Researcher: The target is a GIY-YIG nuclease family protein from Fusobacteriota, and the site spans a helix and nearby strands and loops. The binder is a nanobody.

Target sequence: MYFVYMLGCGDGSVYTGITNDVEKRMEAHRRGEGAKYTRGRGPFELFSLWETKTKSQACRVEYFIKKHTKKKKVLFYTDREYLARLIYEEKGIEIKKLS

Starting nanobody: QGQLVESGGGLVQPGGSLRLSCADAGDTSNYLYMAWYRQAPGKERELVARIYIGGSISYADFVKGRFTISRDNAKSTLYLQMNSLKPEDTAMYYCARLGLRLTESGGLYWGQGTRVTVSA

The predicted pose of the binder on its target:
């Protein structure tokens, strides 16, 4: 089981990442040790979380999210079903929104 | 700082049932999930069950349908209904909450635990 998340940063940016352990990954971000990109950009808030069956699928979803515009990314974390529908239609990947 | 207070533990015979409760006095609308963990003497703490804010639930494999996690939002209380209890379920049971904001009092809060003993 793997996860894809979108994390709101203190400077207004949104970070996308993946993990197999949400608790440990969120704690790492809280401590300023989560990723090079997010260092110094706290405080953080978890905006969305999705579940995938495999790590490979999580990587593909992460890449898919990252290549879209800021406006599209806002829809990914504000609309309950938008990302799940879009990525299924375009890539055949099934995801489940947990938040 | 939300406070988590577990209750409902006790001594029960094998095959018996217990219902654990966890009262959450904190902001109950600002979390990713609540969970039950357990720790037997000499072992590491392990996940028992997790319920996400959106309602999705997951259980550890050893639960095998015997336990049910639920949440009463009106009472801000998390429950664990434990049925068909076995001696290996003997442990300290902890409630946990993972918050959405990562810079307040830490994201992860633990209660002090409630003891469950399953013995003839």
């Amino acid at each position: 089981m793997y996860f894809v998340y979108m994390l709101g940063c203190g400077d207004g940016s949104v970070y996308t990442g993946i993990t197999n352990d949400v608790e440990k990954r969120m704690e790492a971000h809280r401590r300023g040790e989560g990723a090079k990109y997010t260092r110094g950009r706290g405080p953080f808030e978890l905006f969305s979380l999705w579940e995938t069956k495999t790590k490979s699928q999580a990587c593909r979803v992460e890449y898919f999210i990252k290549k879209h515009t800021k406006k599209k990314k806002v829809l990914f974390y504000t609309d309950r079903e938008y990302l799940a529908r879009l990525i299924y239609e375009e890539k055949g990947i099934e995801i489940k929104k947990l938040s | 700082q939300g406070q988590l207070v577990e209750s409902g533990g006790g001594l029960v015979q094998p095959g018996g049932s217990l219902r654990l409760s966890c009262a959450d006095a904190g902001d109950t609308s600002n979390y990713l999930y609540m969970a039950w963990y357990r720790q037997a003497p000499g072992k590491e703490r392990e996940l028992v069950a997790r319920i996400y804010i959106g309602g999705s639930i997951s259980y550890a494999d050893f639960v095998k349908g015997r336990f049910t996690i639920s949440r009463d939002n009106a009472k801000s209380t998390l429950y664990l209904q434990m049925n068909s209890l076995k001696p290996e379920d003997t442990a300290m049971y902890y409630c946990a909450r993972l918050g959405l904001r990562l810079t307040e009092s830490g994201g992860l809060y633990w209660g002090q635990g409630t003891r469950v003993t399953v013995s003839a």

Modeller: All structures and outcomes here come from computational predictions assessed at the interface, not from measurements. Numbering runs sequentially along each chain, without an antibody scheme. Each round mutates the template, the best design so far. The starting nanobody has no reliable placement on the target, so its contacts are unknown.

Researcher: The first round combines I53T in CDR2 with L100K and L102D in CDR3. What happens?

Modeller: It is predicted to bind worse. Three hydrophobic side chains become polar or charged, but the placement stays uncertain, so no contact explains the loss.

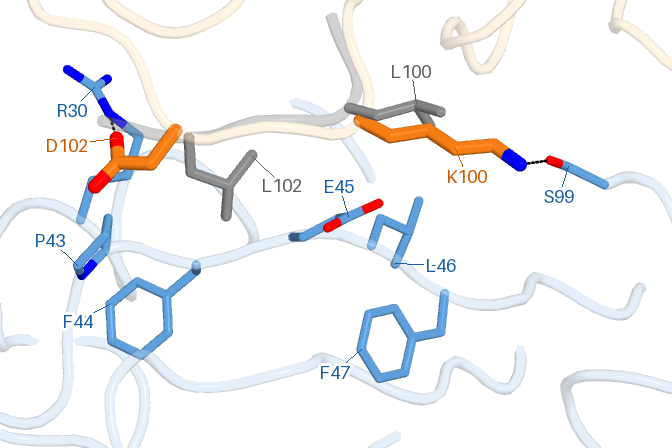
L102D and L100K, with old side chains gray and new ones orange, near target R30, F44 and L46 in blue. Dashes in these pictures mark polar contacts in a single prediction; the discussion ignores those that don't recur across predictions.

Researcher: What about L102W alone, a much larger aromatic side chain?

Modeller: Predicted binding is about the same, and the nanobody still has no settled position. Leucine stays.

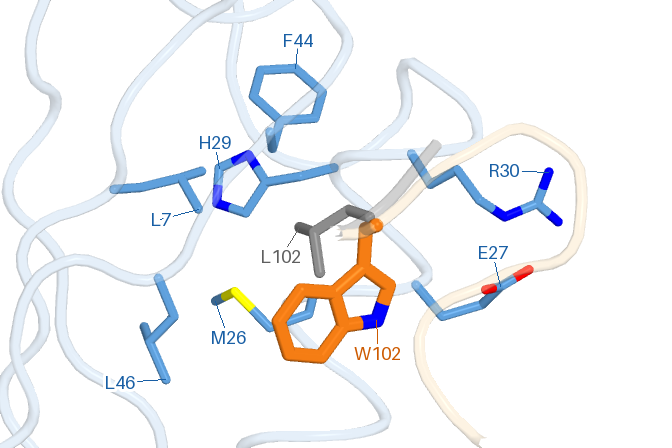
L102W with target M26, R30 and F44.

Researcher: And S56T in CDR2, with L100K and L102I?

Modeller: This is predicted to bind about as well as the template. Its pose remains unresolved, and nothing is carried forward.

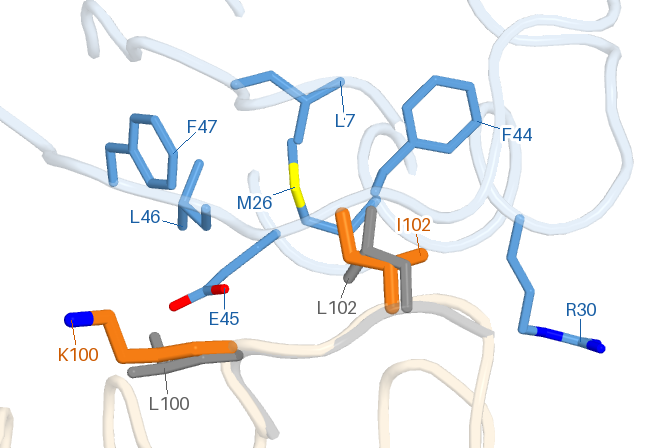
L102I and L100K with target M26, F44 and L46.

Researcher: R101G removes a long, positive side chain from CDR3. How does it fare?

Modeller: It is a poorer predicted binder. Glycine may loosen the loop, though without a dependable pose that is conjecture.

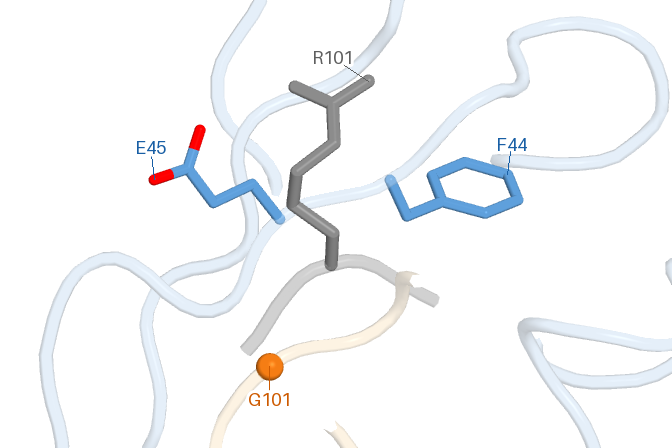
R101G with target F44 and E45.

Researcher: Suppose S56I comes with L108H in CDR3?

Modeller: The pair is predicted to bind worse, and no trustworthy contacts show why.

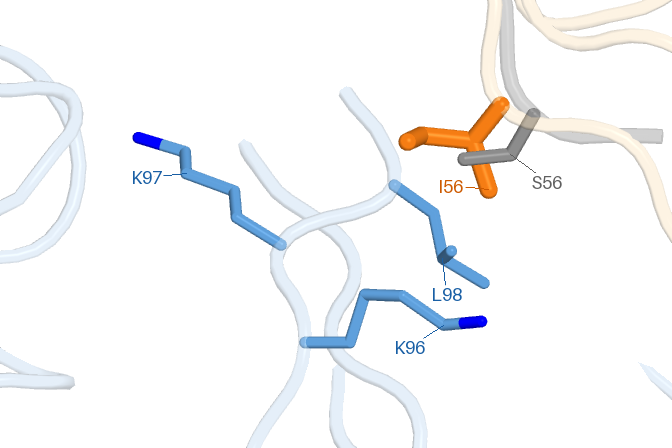
S56I with target K96, K97 and L98.

Researcher: What of Y33K in CDR1, plus L98H and R101Y in CDR3?

Modeller: That gives a poorer predicted binder, still uncertainly placed. No single mutation can be blamed.

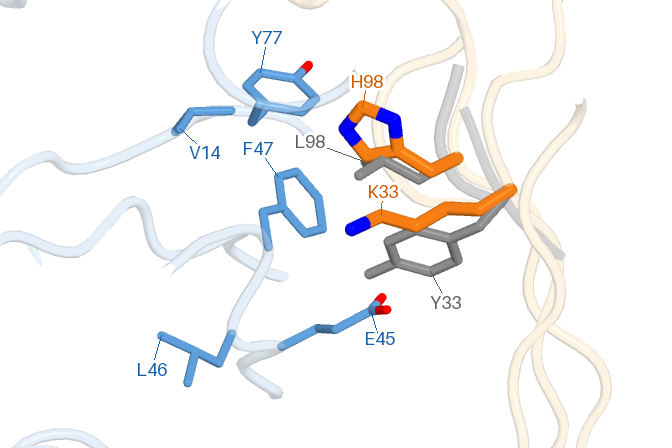
Y33K and L98H with target E45, L46 and F47, the old binder overlaid on the new pose.

Researcher: How about L32I, Y52M and L108R, one in each CDR?

Modeller: Together they are predicted to bind worse, and the structure is too uncertain to offer a reason. The starting design remains the template.

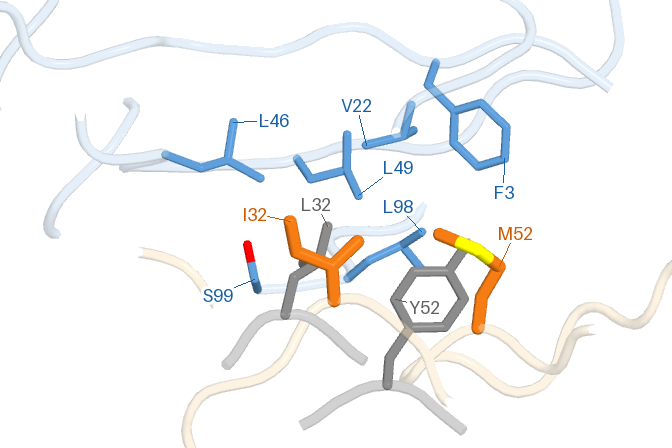
L32I and Y52M with target F3, L46 and L49.

Researcher: And Y52F, S56K and L102Y?

Modeller: The result is a poorer predicted binder, again without a firm pose to interpret.

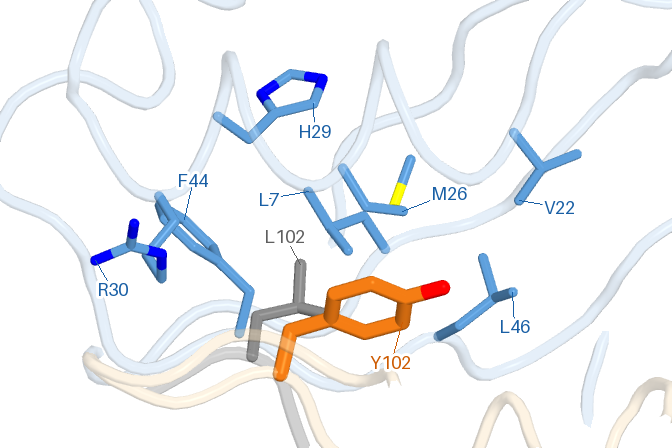
L102Y with target M26, R30 and F44.

Researcher: Y33L swaps an aromatic side chain in CDR1 for a branched aliphatic one. What follows?

Modeller: It is a far better predicted binder and becomes the template. The nanobody now takes a definite pose, with its L33 against E23 on the target helix. Leucine probably fits along the carbon stretch of that glutamate, where tyrosine may be too bulky.

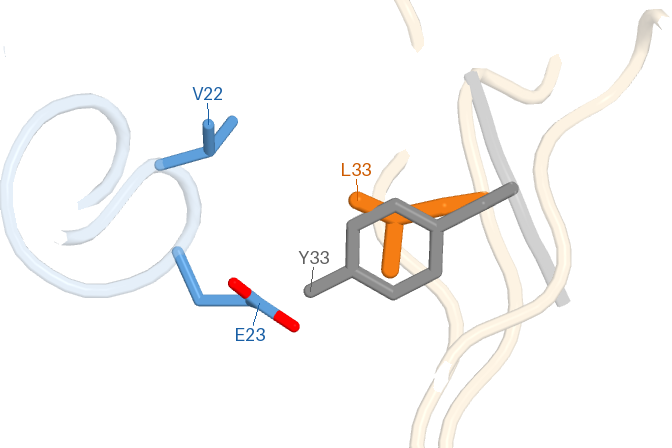
Y33L with target V22 and E23.

Researcher: In this template, binder L102 rests against target M26, R30 and F44, and its backbone hydrogen-bonds to that of F44. What does L102T do?

Modeller: It is predicted to bind far worse, and the defined pose is lost. Threonine is shorter and more polar, so it probably cannot fill this largely hydrophobic patch.

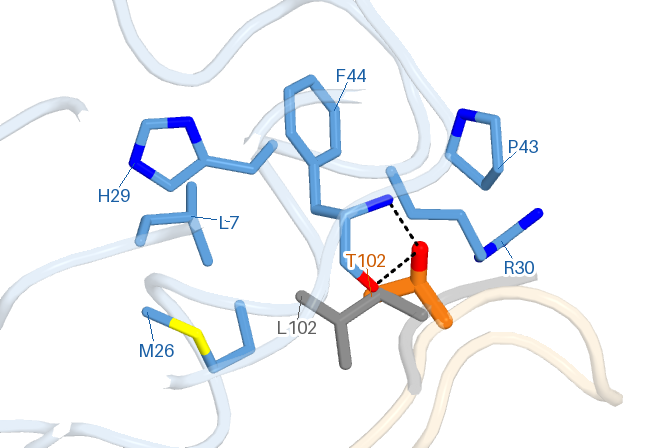
L102T with target M26, R30 and F44.

Researcher: And L102F, starting from those same contacts?

Modeller: Phenylalanine makes a poorer predicted binder. It keeps the contacts and the backbone bond and also reaches target L7, so contacts alone don't explain the loss. Shape may matter more than size, which would fit tryptophan bringing no gain earlier. Leucine stays.

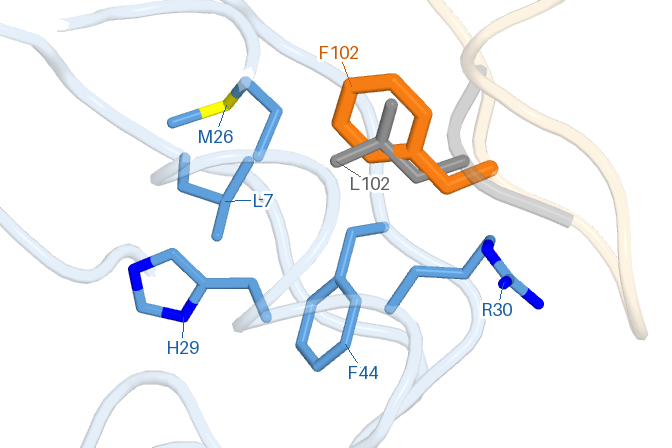
L102F with target L7, M26, R30 and F44.

Researcher: In CDR2, Y52 lies against target L49 and L98, while G54 only grazes target L98. What about Y52F with G54N?

Modeller: This design is predicted to bind better, and both mutations enter the template. Binder F52 keeps both leucine contacts and adds target F3. Binder N54 leans on target L98 and hydrogen-bonds to the backbone of target K97, while binder R50 stops packing against target E23.

Dropping the hydroxyl may suit the hydrophobic patch, and asparagine may anchor the loop to the strand. Neither is isolated here, and Y52F also appeared in an earlier losing combination.

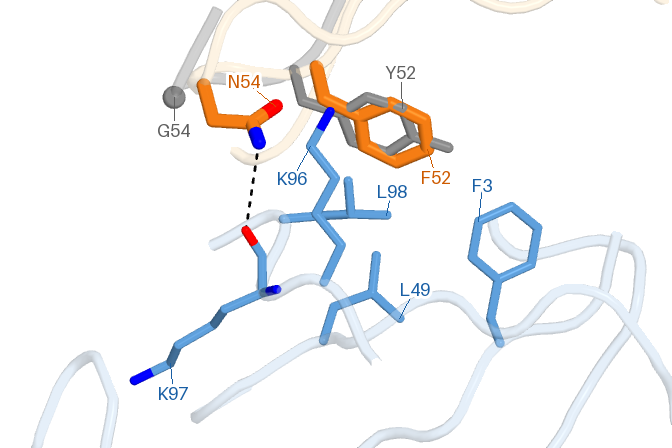
Y52F and G54N with target F3, L49, K97 and L98.

Researcher: Next come N54Y and L98N. Binder N54 has those strand contacts, and the binder's own L98 touches target E23 and M26.

Modeller: The variant is a far poorer predicted binder and can no longer be placed reliably. Tyrosine may forfeit asparagine's hydrogen bond, and a polar residue at binder position 98 may suit the methionine poorly. Either or both could be responsible.

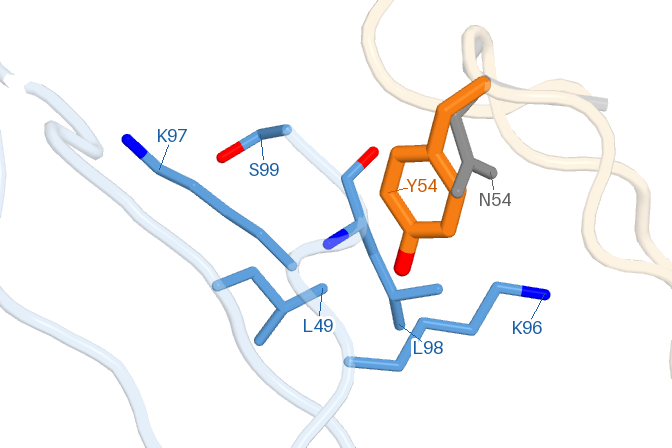
N54Y with target K96, K97 and L98, the variant overlaid on the earlier design's pose.

Researcher: What about L32V, S58N and L100R? Binder L32 touches target L46 and L49, and S58 has no steady partner. Binder L100 sits against target L46, their backbones hydrogen-bonded.

Modeller: The combination is a better predicted binder, and all three are kept. Binder R100 retains the backbone pairing and trades packing on target L46 for another hydrogen bond to that residue's backbone. It also contacts and hydrogen-bonds to target S99. Binder V32 touches only target L46, and N58 brushes target M1 and F3. Elsewhere, binder L33 gains target V22, while binder L98 loses target E23.

Arginine's reach and hydrogen-bond donors plausibly suit the end of the target chain, but the gain belongs to the set.

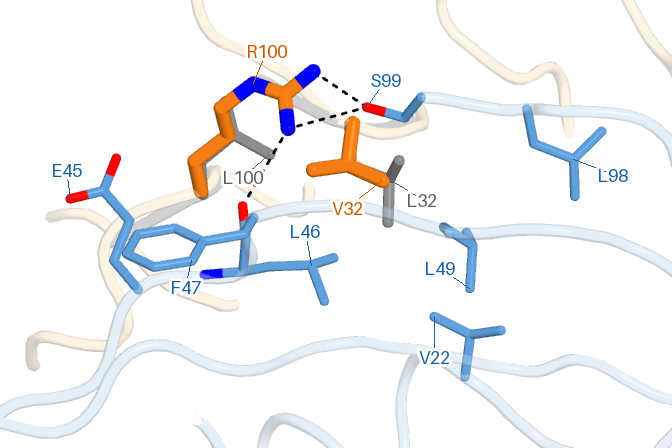
L100R and L32V with target L46, L49 and S99.

Researcher: Binder L33 now nestles against target V22 and E23. How does L33M fare?

Modeller: It is predicted to bind far worse. Methionine still meets target E23 but loses V22. Given how tyrosine fares too, the position seems to need leucine's compact, branched shape, beyond mere hydrophobicity.

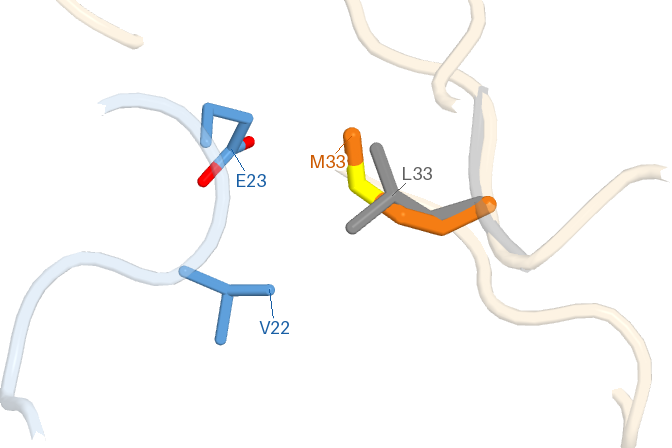
L33M with target V22 and E23.

Researcher: And M34T with I53V? Binder M34, in CDR1, makes no consistent target contact, while I53 touches target S99.

Modeller: Predicted binding hardly changes, so the template stands. Binder T34 also lacks a steady partner, V53 still meets target S99, and R100 gains a hydrogen bond to the backbone of target F47. The smaller valine apparently suffices for that contact.

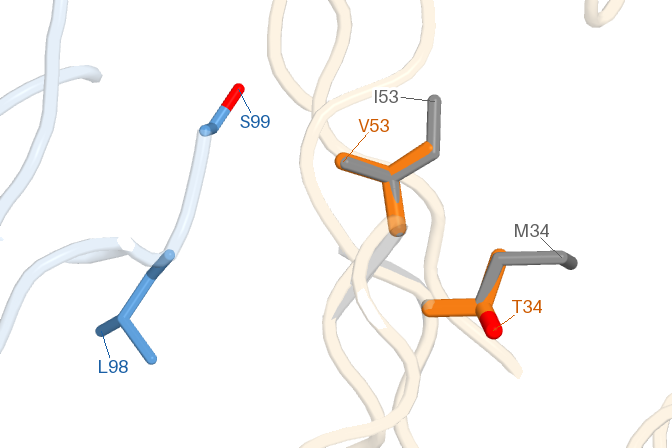
I53V and M34T with target L98 and S99.

Researcher: E104 in CDR3 only skims target R30. What does E104P do?

Modeller: It is predicted to bind about equally well and is not kept. The backbones of binder P104 and T103 hydrogen-bond to target R30. Binder R100 gains packing on target E45 and L46, while binder R101 loses its packing on E45. These changes may offset each other.

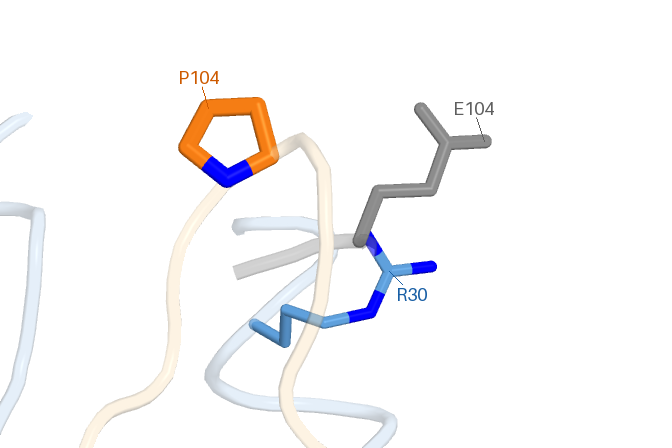
E104P with target R30, the old binder overlaid on the new pose.

Researcher: Which design is best overall?

Modeller: The one carrying L32V, Y33L, Y52F, G54N, S58N and L100R. It is a far better predicted binder than the start, with a confidently modelled interface.

Final sequence: QGQLVESGGGLVQPGGSLRLSCADAGDTSNYVLMAWYRQAPGKERELVARIFINGSINYADFVKGRFTISRDNAKSTLYLQMNSLKPEDTAMYYCARLGRRLTESGGLYWGQGTRVTVSA

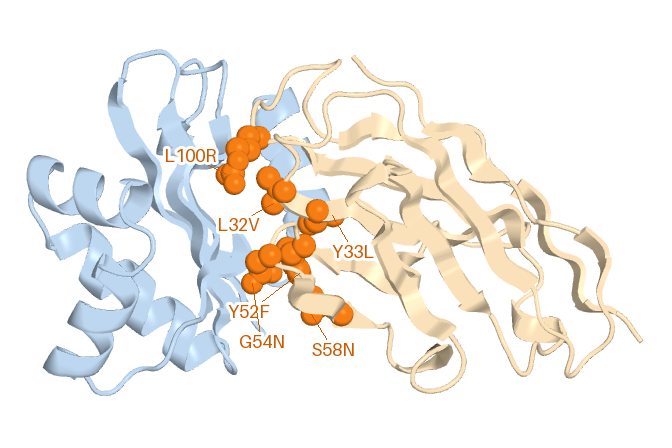
The whole final complex, with the target pale blue, the binder pale orange and side chains that differ from the start as orange spheres.

Researcher: What does this target want from a binder?

Modeller: Along the helix, the predictions favor leucines: binder L33 against target V22 and E23, and binder L102 against target M26, R30 and nearby F44. Single mutations support both. Target E23 also takes a salt bridge from binder R50, a hydrogen bond from framework Y37 and packing from binder L108, while binder L98 covers target M26.

Along the strands, the evidence comes from combined mutations. It favors a hydrophobic ring at binder position 52 against target F3, L49 and L98, a small aliphatic residue at 32 against target L46, and hydrogen-bond donors at 54 and 100, namely asparagine and arginine. CDR3 also pairs its backbone with target F44 and L46.

The predictions argue against tyrosine or methionine at binder position 33, threonine or phenylalanine at 102, and N54Y together with L98N. Extra contacts alone do not ensure better predicted binding, and a side chain that fits appears to matter more.